# A minibinder against a Methanosarcina universal stress protein

The target, a universal stress protein from Methanosarcina: MKRNPYRKILLATDGSENSKSAACSGLEIARCTGAEVYAVYIAGISCCSPIMPESYDWEIGKEGSEAVAEIEELGKKINVKVNPVLLQGYPAQELLEFAEKNDIDMIVMGTQGKTGIDRFLLGGVTEKVIRNSKAEVLVVRSPCP

The starting binder, 76 residues long: GARVYFEERDDGSSIALIEVELSEDTYIYYAFKVEGDNVEVYIFLKRGNVYIPLQPRLELTREEGAEYFLEILEEN

Computed backbone of the complex, before any changes:
Amino acid sequence: MKRNPYRKILLATDGSENSKSAACSGLEIARCTGAEVYAVYIAGISCCSPIMPESYDWEIGKEGSEAVAEIEELGKKINVKVNPVLLQGYPAQELLEFAEKNDIDMIVMGTQGKTGIDRFLLGGVTEKVIRNSKAEVLVVRSPCP
Amino acid sequence: GARVYFEERDDGSSIALIEVELSEDTYIYYAFKVEGDNVEVYIFLKRGNVYIPLQPRLELTREEGAEYFLEILEEN
């Protein structure tokens, strides 16, 4: 009998409170199962700086580092190790490719991103991930207190 | 080798990036933001579109930032 079908869990974040609530749920699952956790910040394609390398954007680096550090800190409080990762590119595509390359068993996402345009509809990234993921997808609707 | 990029921002801050090539598609990025006497530094391992933060953000004075910047260049 398998003791843990979920050995690797990906917590997707865009820095929003919604994504942080989803991350809280994922961390509790990891605590109970002993799963390895990746906190993945996903940013869209940056419009360029004509001086910096094409793929680098200071705000994305700062925002992403802060977002994954918050999740890492939450993990430390409950003895869950979190591996921070920042992705840049087409969000759903990059997330799905990362998950497949790293053998992620479960992707944890919120229902809405930073825009929160319609609180009763799935965000575009979440919808694309659900449709195309080979890993199981857990969608979390509750806000974190 | 290392490559250095510099950008002055409209808000009066400046960004400097040291790009150290480890292999054909793998780099270390040392990103500095200078604003007055405050310098923030982020360090990433970059491979393609994946950035892995290697340590917590550093907060340095302008003098400390300059020393660190030069140390990185001297070692690379």

The site combines a target loop (Pro50 to Tyr56), the helix bearing Trp58, Lys62 and Glu66, and a strand (Pro84 to Leu87), with Gln88 and Glu94 nearby. The binder lays a sheet across the loop and helix, and its fifth strand hydrogen-bonds to the target strand. All structures and changes in binding here come from computation, not measurement. Each trial edits the best design so far, called the reference, and is compared with it.

## The fifth strand and the target helix

Trial 1 evaluates F6V, R9K, V50Y and P53Y. This binder is predicted to bind far more weakly than the reference. No reliable pose emerges, so only the old contacts can guide us. Binder Phe6 hardly reaches the target, and Arg9 forms a salt bridge with target Glu59. Binder Val50 and Pro53 rest on the target strand, where tyrosines may be too bulky.

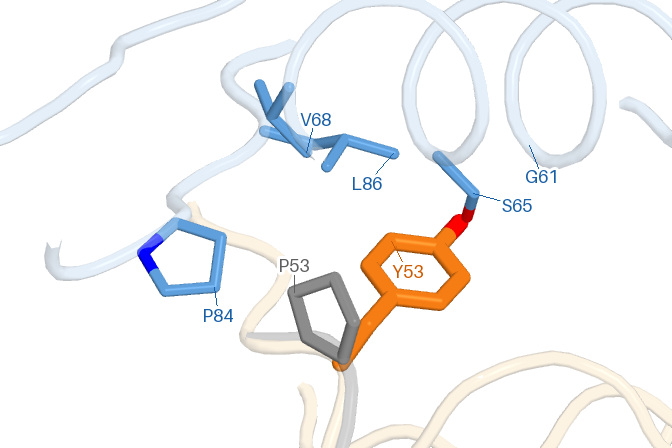
P53Y, laid onto the earlier pose, with the old side chain gray, the new one orange, and target residues including Pro84 and Leu86 blue. The close-ups each come from a single predicted structure, whose polar contacts are dashed; the description keeps to bonds found in a majority of the models.

For trial 2, let's talk about Y42R and Y51L. Together they are predicted to help binding. On the binder's fourth strand, Arg42 keeps the tyrosine's packing against target Trp58 and Lys62 and takes over a salt bridge to Glu66 from binder Arg57. Its long, charged side chain plausibly suits this helix, despite the like charge of Lys62. Binder Leu51 gives up hydrogen bonds to target Ser55 but retains the backbone pairing with Leu86. Both edits carry forward, their shares of the gain unknown.

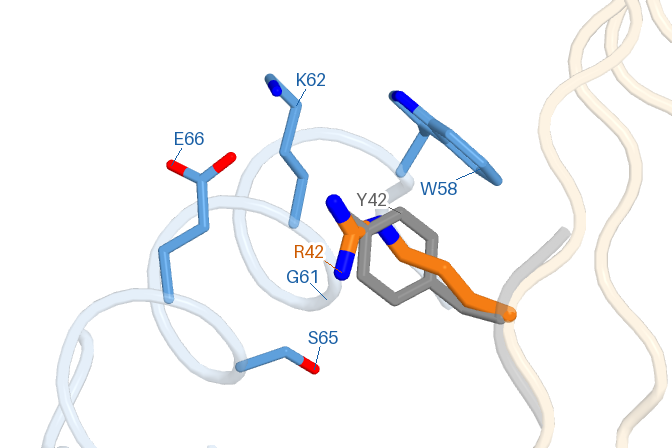
Y42R beside target Trp58, Lys62 and Glu66.

In trial 3, predicted affinity after F6V and N49H stands about level with that of the reference, which stays. Binder position 6 has little contact to lose. In the binder loop, His49 preserves the asparagine's hydrogen bonds to target Glu94 and the Gln88 backbone, which may explain the tolerance.

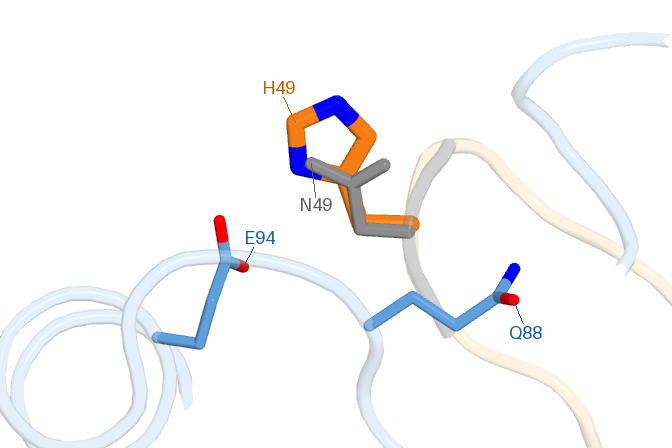
N49H with target Gln88 and Glu94.

## The sheet over target Tyr56 and Trp58

Trial 4 assesses F32D, R42Q, K46Q and L51A; the binder underperforms the reference by a wide predicted margin. The model cannot place it with confidence. The edits remove the charges that pair binder Arg42 with target Glu66 and binder Lys46 with target Glu54, and shorten Leu51 against target Tyr56. Binder Phe32 scarcely meets the target, so an aspartate there may instead disturb the fold.

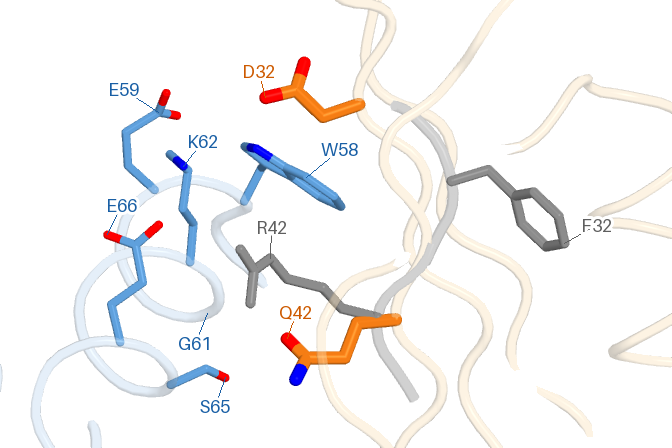
R42Q and F32D, laid onto the earlier pose, with target Trp58, Lys62 and Glu66.

In trial 5, the likely effect of F6V, K33M, E40K and F44E is that predicted binding gets much weaker. There is no dependable pose. In the reference, binder Lys33 and Glu40 lean on target Trp58, while Phe44 covers Tyr56 and Gly61. Glycine leaves room for a ring to lie against the helix, and burying a glutamate there is probably costly, though the other edits may contribute.

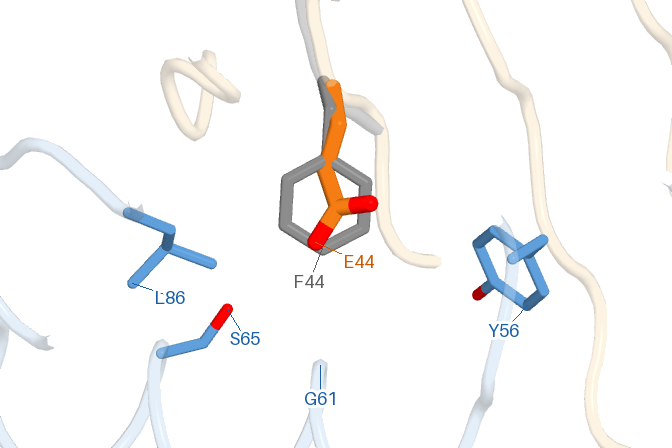
F44E near target Tyr56, Gly61 and Leu86.

Trial 6's L17Q and F44E may render the binder far less potent than the reference, according to the prediction. Again the pose is unresolved. Binder Leu17, on the second strand, packs against target Met52, Pro53 and Tyr56, so both edits put polar groups on a largely nonpolar patch. Suspicion of Glu44 grows, but it is not isolated.

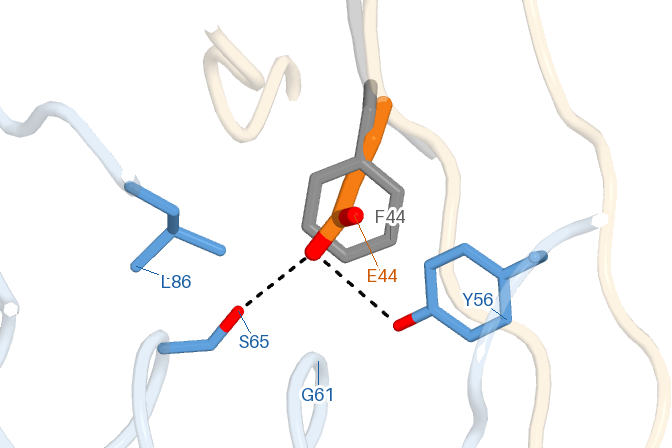
F44E with target Tyr56, Gly61, Ser65 and Leu86.

## The flanks of the interface

Trial 7 evaluates I15A and N49Q. This binder is expected to bind much more weakly than the reference. Binder Ala15 is too short to maintain the isoleucine's packing on target Met52 and Trp58. At the other flank, Gln49 keeps the backbone bond to target Gln88 but loses the hydrogen bond to Glu94. Either loss could matter.

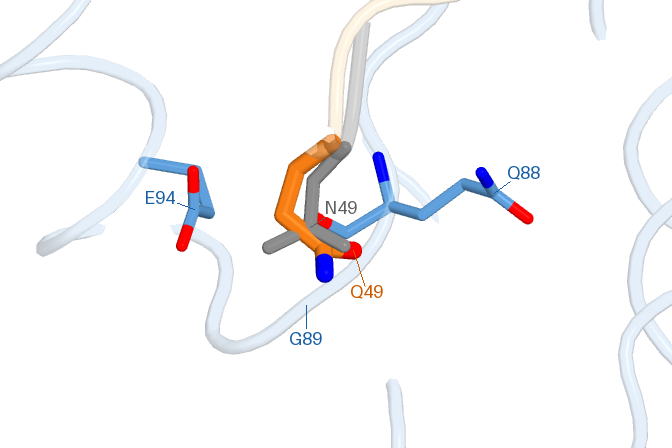
N49Q beside target Gln88, Gly89 and Glu94.

For trial 8, consider E7L, E21P, K33P and V50A. They badly hurt predicted binding. No trustworthy complex emerges. Binder Glu7, Lys33 and Val50 had touched target Ile51, Trp58 and Leu87, respectively, while Glu21 had no lasting contact. Proline lacks a backbone NH, so placing it in the second and third strands may damage the sheet itself.

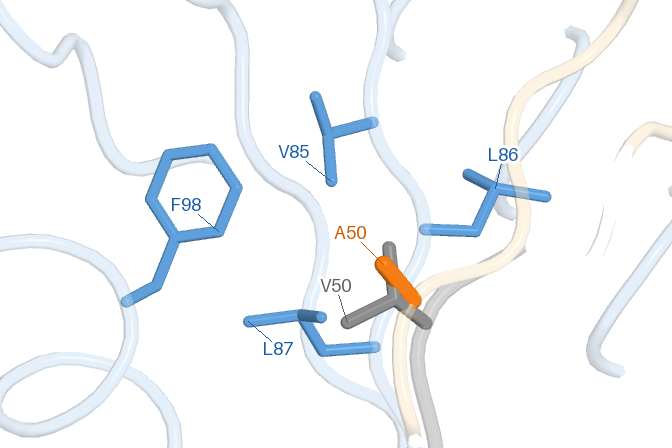
V50A with target Val85, Leu86, Leu87 and Phe98.

In trial 9, predicted affinity after R42Q and N49D stands below that of the reference. Binder Gln42 finds hydrogen bonds to target Tyr56 and the Trp58 backbone, leaving the Glu66 salt bridge to binder Arg57. Binder Asp49 loses its hold on target Gln88 and Glu94, perhaps because the two acids repel. The new bonds apparently do not repay these losses.

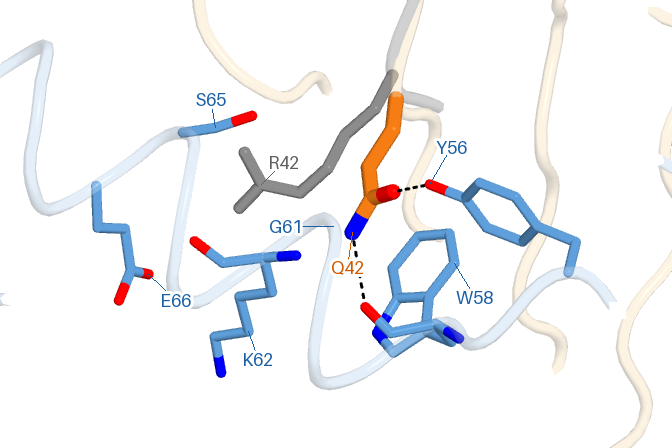
R42Q among target Tyr56, Trp58, Lys62 and Glu66.

## Around the target loop

Trial 10 assesses E7Q, Y29W, A31P and K46V; the binder is predicted to outperform the reference. On the third strand, binder Trp29 spreads across target Ile51, Met52, Pro53 and Tyr56, where the tyrosine reached only Tyr56. Binder Gln7 trades packing on target Ile51 for hydrogen bonds to the backbone of Glu54 and Tyr56. A broad ring and a neutral amide plausibly suit a loop offering both nonpolar surface and exposed backbone.

Binder Pro31 keeps the alanine's contacts with target Tyr56 and Trp58, so a strand can accept proline at some positions. Val46 gives up the salt bridge to target Glu54. All four edits carry forward, and none can be credited alone.

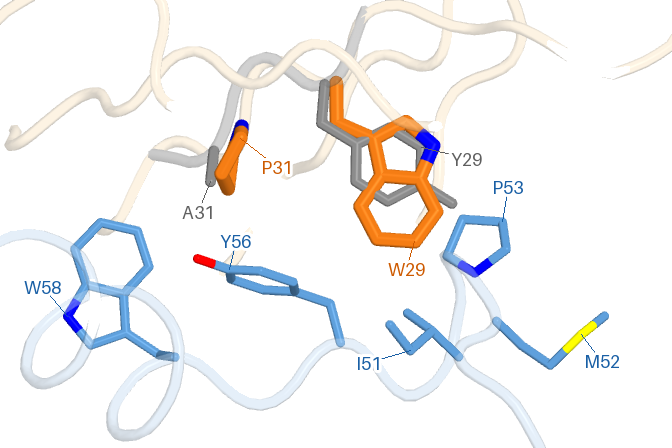
Y29W and A31P against target Ile51, Met52, Pro53, Tyr56 and Trp58.

In trial 11, the likely effect of Q7L, D10E, W29Y and K33H is much weaker computed binding. Binder Leu7 touches target Met52, but its side chain cannot hydrogen-bond to the loop. Tyr29 gains a bond to target Ser55 while releasing Ile51 and Met52. Binder His33 still meets target Trp58 and position 10 stays out of contact, which points toward the reduced grip on the loop.

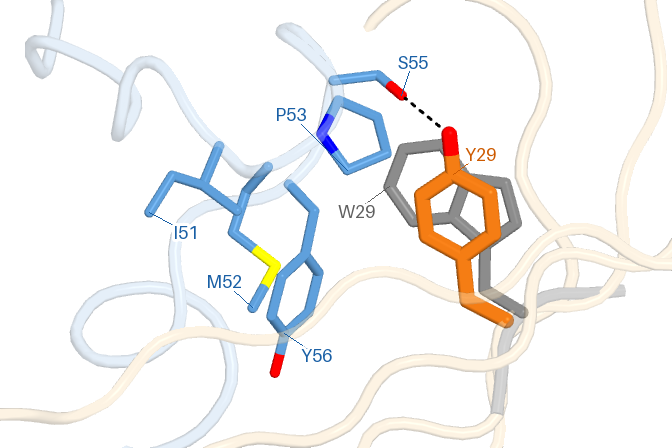
W29Y with target Ile51, Met52, Pro53, Ser55 and Tyr56.

Trial 12's Q7H, L17W, R42S and N49D may render the binder far less potent than the reference in the model. Binder His7 loses the bonds to the loop, and Trp17 shifts from target Tyr56 to Pro53 and Glu54. Binder Ser42 only grazes target Trp58 and forfeits the Glu66 salt bridge, while Asp49 brings a like charge to target Glu94. Several regions suffer at once.

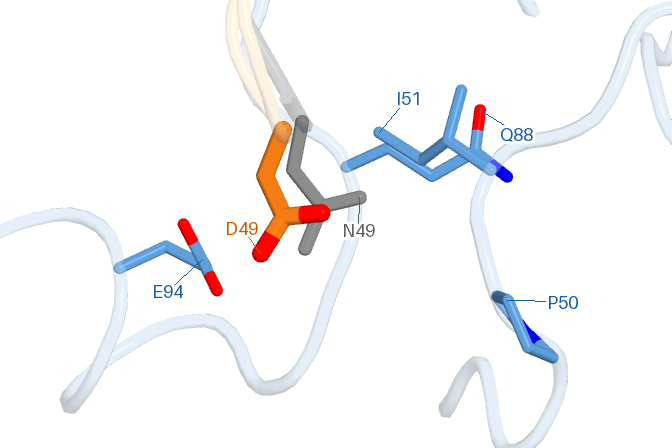
N49D near target Ile51, Gln88 and Glu94.

## The paired strands and the neighbouring sheet

Trial 13 evaluates R9A, I15V, K33R and N49F. This binder is predicted to bind far more weakly than the reference. Binder Arg33 replaces Arg9 as partner to target Glu59, but Val15 largely falls short of Trp58. Binder Phe49 reaches target Ser49, Pro50 and Gly89, yet cannot hydrogen-bond to Glu94. Its wider packing does not rescue the combination.

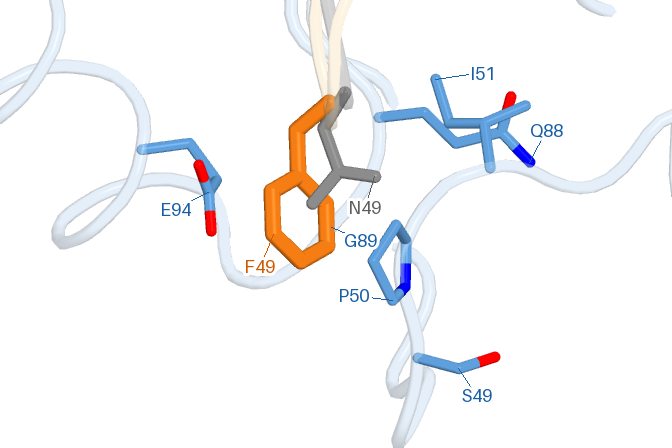
N49F among target Ser49, Pro50, Gln88, Gly89 and Glu94.

For trial 14, let's talk about L17Q and V50I. They hurt predicted binding severely. Binder Ile50 keeps target Leu87 and adds Phe98. Binder Gln17, however, leaves target Tyr56, and Tyr5 and Gln7 lose contacts with the loop. The polar residue at 17 is the likelier cause, by inference.

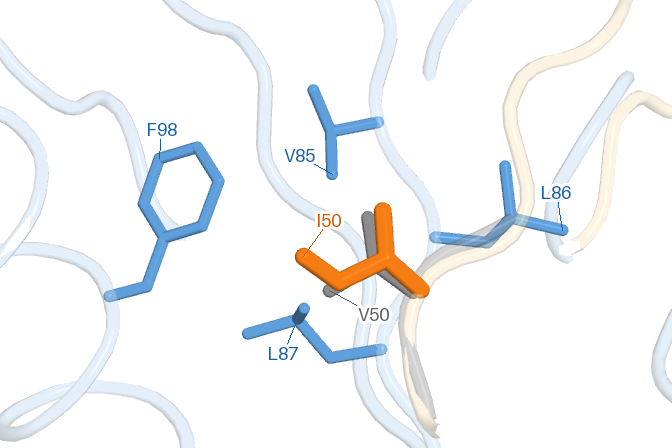
V50I beside target Leu87 and Phe98.

In trial 15, predicted affinity after L51W and P53L stands below that of the reference. Binder Trp51 adds packing on target Ile51, Tyr56 and Leu86, and Leu53 gains a backbone bond to target Pro84. Meanwhile, binder Arg42 slips off target Trp58. That may offset the gains, but the contacts do not clearly explain the result.

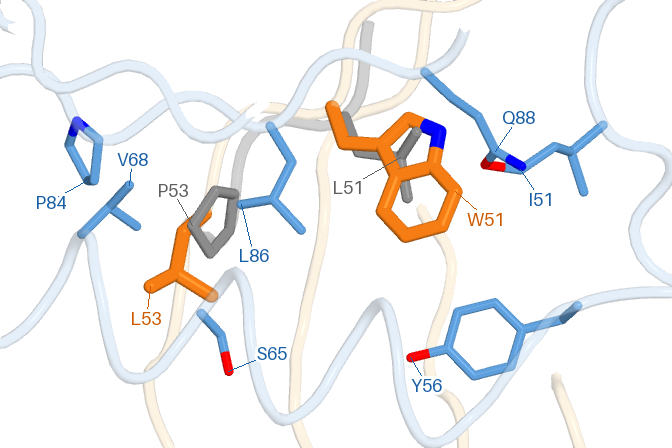
L51W and P53L with target Ile51, Tyr56, Ser65, Pro84 and Leu86.

Trial 16 assesses F32R and F44Y; the binder is expected to fall far short of the reference. Its pose is uncertain. Binder Phe44 fits among target Tyr56, Gly61 and Leu86, where an added hydroxyl may lack room or a partner. Alternatively, a charge replacing binder Phe32, which only brushes target Trp58, may upset the fold.

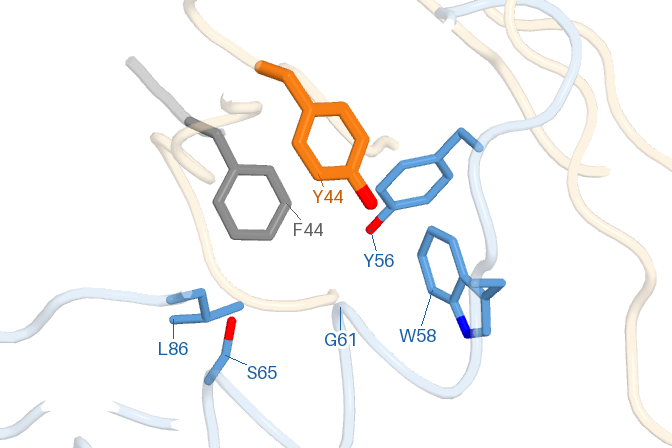
F44Y, laid onto the earlier pose, with target Tyr56, Gly61 and Leu86.

In trial 17, the likely effect of L17M and V50S is that predicted binding gets neither stronger nor weaker, and the reference stays. Binder Met17 remains nonpolar, keeping target Tyr56 and adding Pro53. Binder Ser50 only skims target Leu87 and its neighbours, so close packing there seems dispensable, unless the methionine compensates.

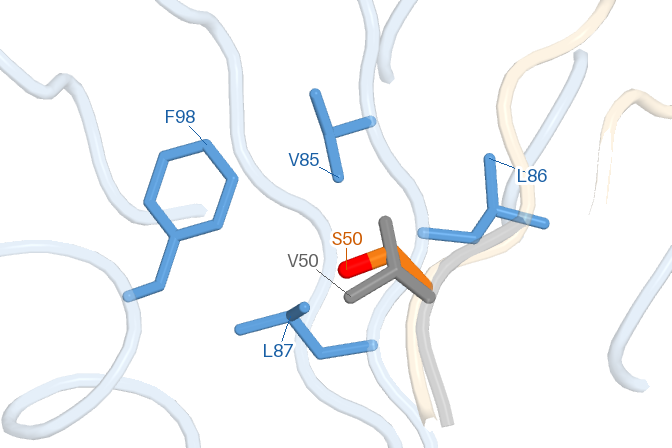
V50S near target Val85, Leu86, Leu87 and Phe98.

## What the target wants

The best design is that of trial 10, carrying E7Q, Y29W, A31P, Y42R, K46V and Y51L. Its interface is modelled with confidence, and it is predicted to bind far better than the start.

Its sequence: GARVYFQERDDGSSIALIEVELSEDTYIWYPFKVEGDNVEVRIFLVRGNVLIPLQPRLELTREEGAEYFLEILEEN

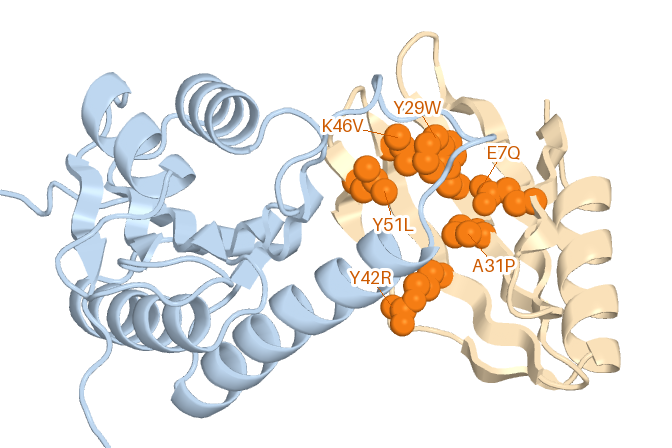
The final complex, with the target pale blue, the binder pale orange, and side chains that differ from the start as orange spheres.

The predictions favor nonpolar cover over the target loop and Trp58: tryptophan at binder position 29, leucine or methionine at 17, isoleucine at 15 and phenylalanine at 44, with a compact residue at 31. Around this they favor glutamine at 7 for the loop's backbone, arginine at 42 for target Glu66, and asparagine or histidine at 49 for target Glu94. Binder position 51 supplies the backbone pairing with target Leu86.

Since every trial combines edits, the cautions are inferences. The predictions argue against polar groups at binder positions 17 and 44, shorter side chains at 15 and 42, an acid at 49, a charge at 32, and extra bulk at 51 and 53, even when it adds contacts.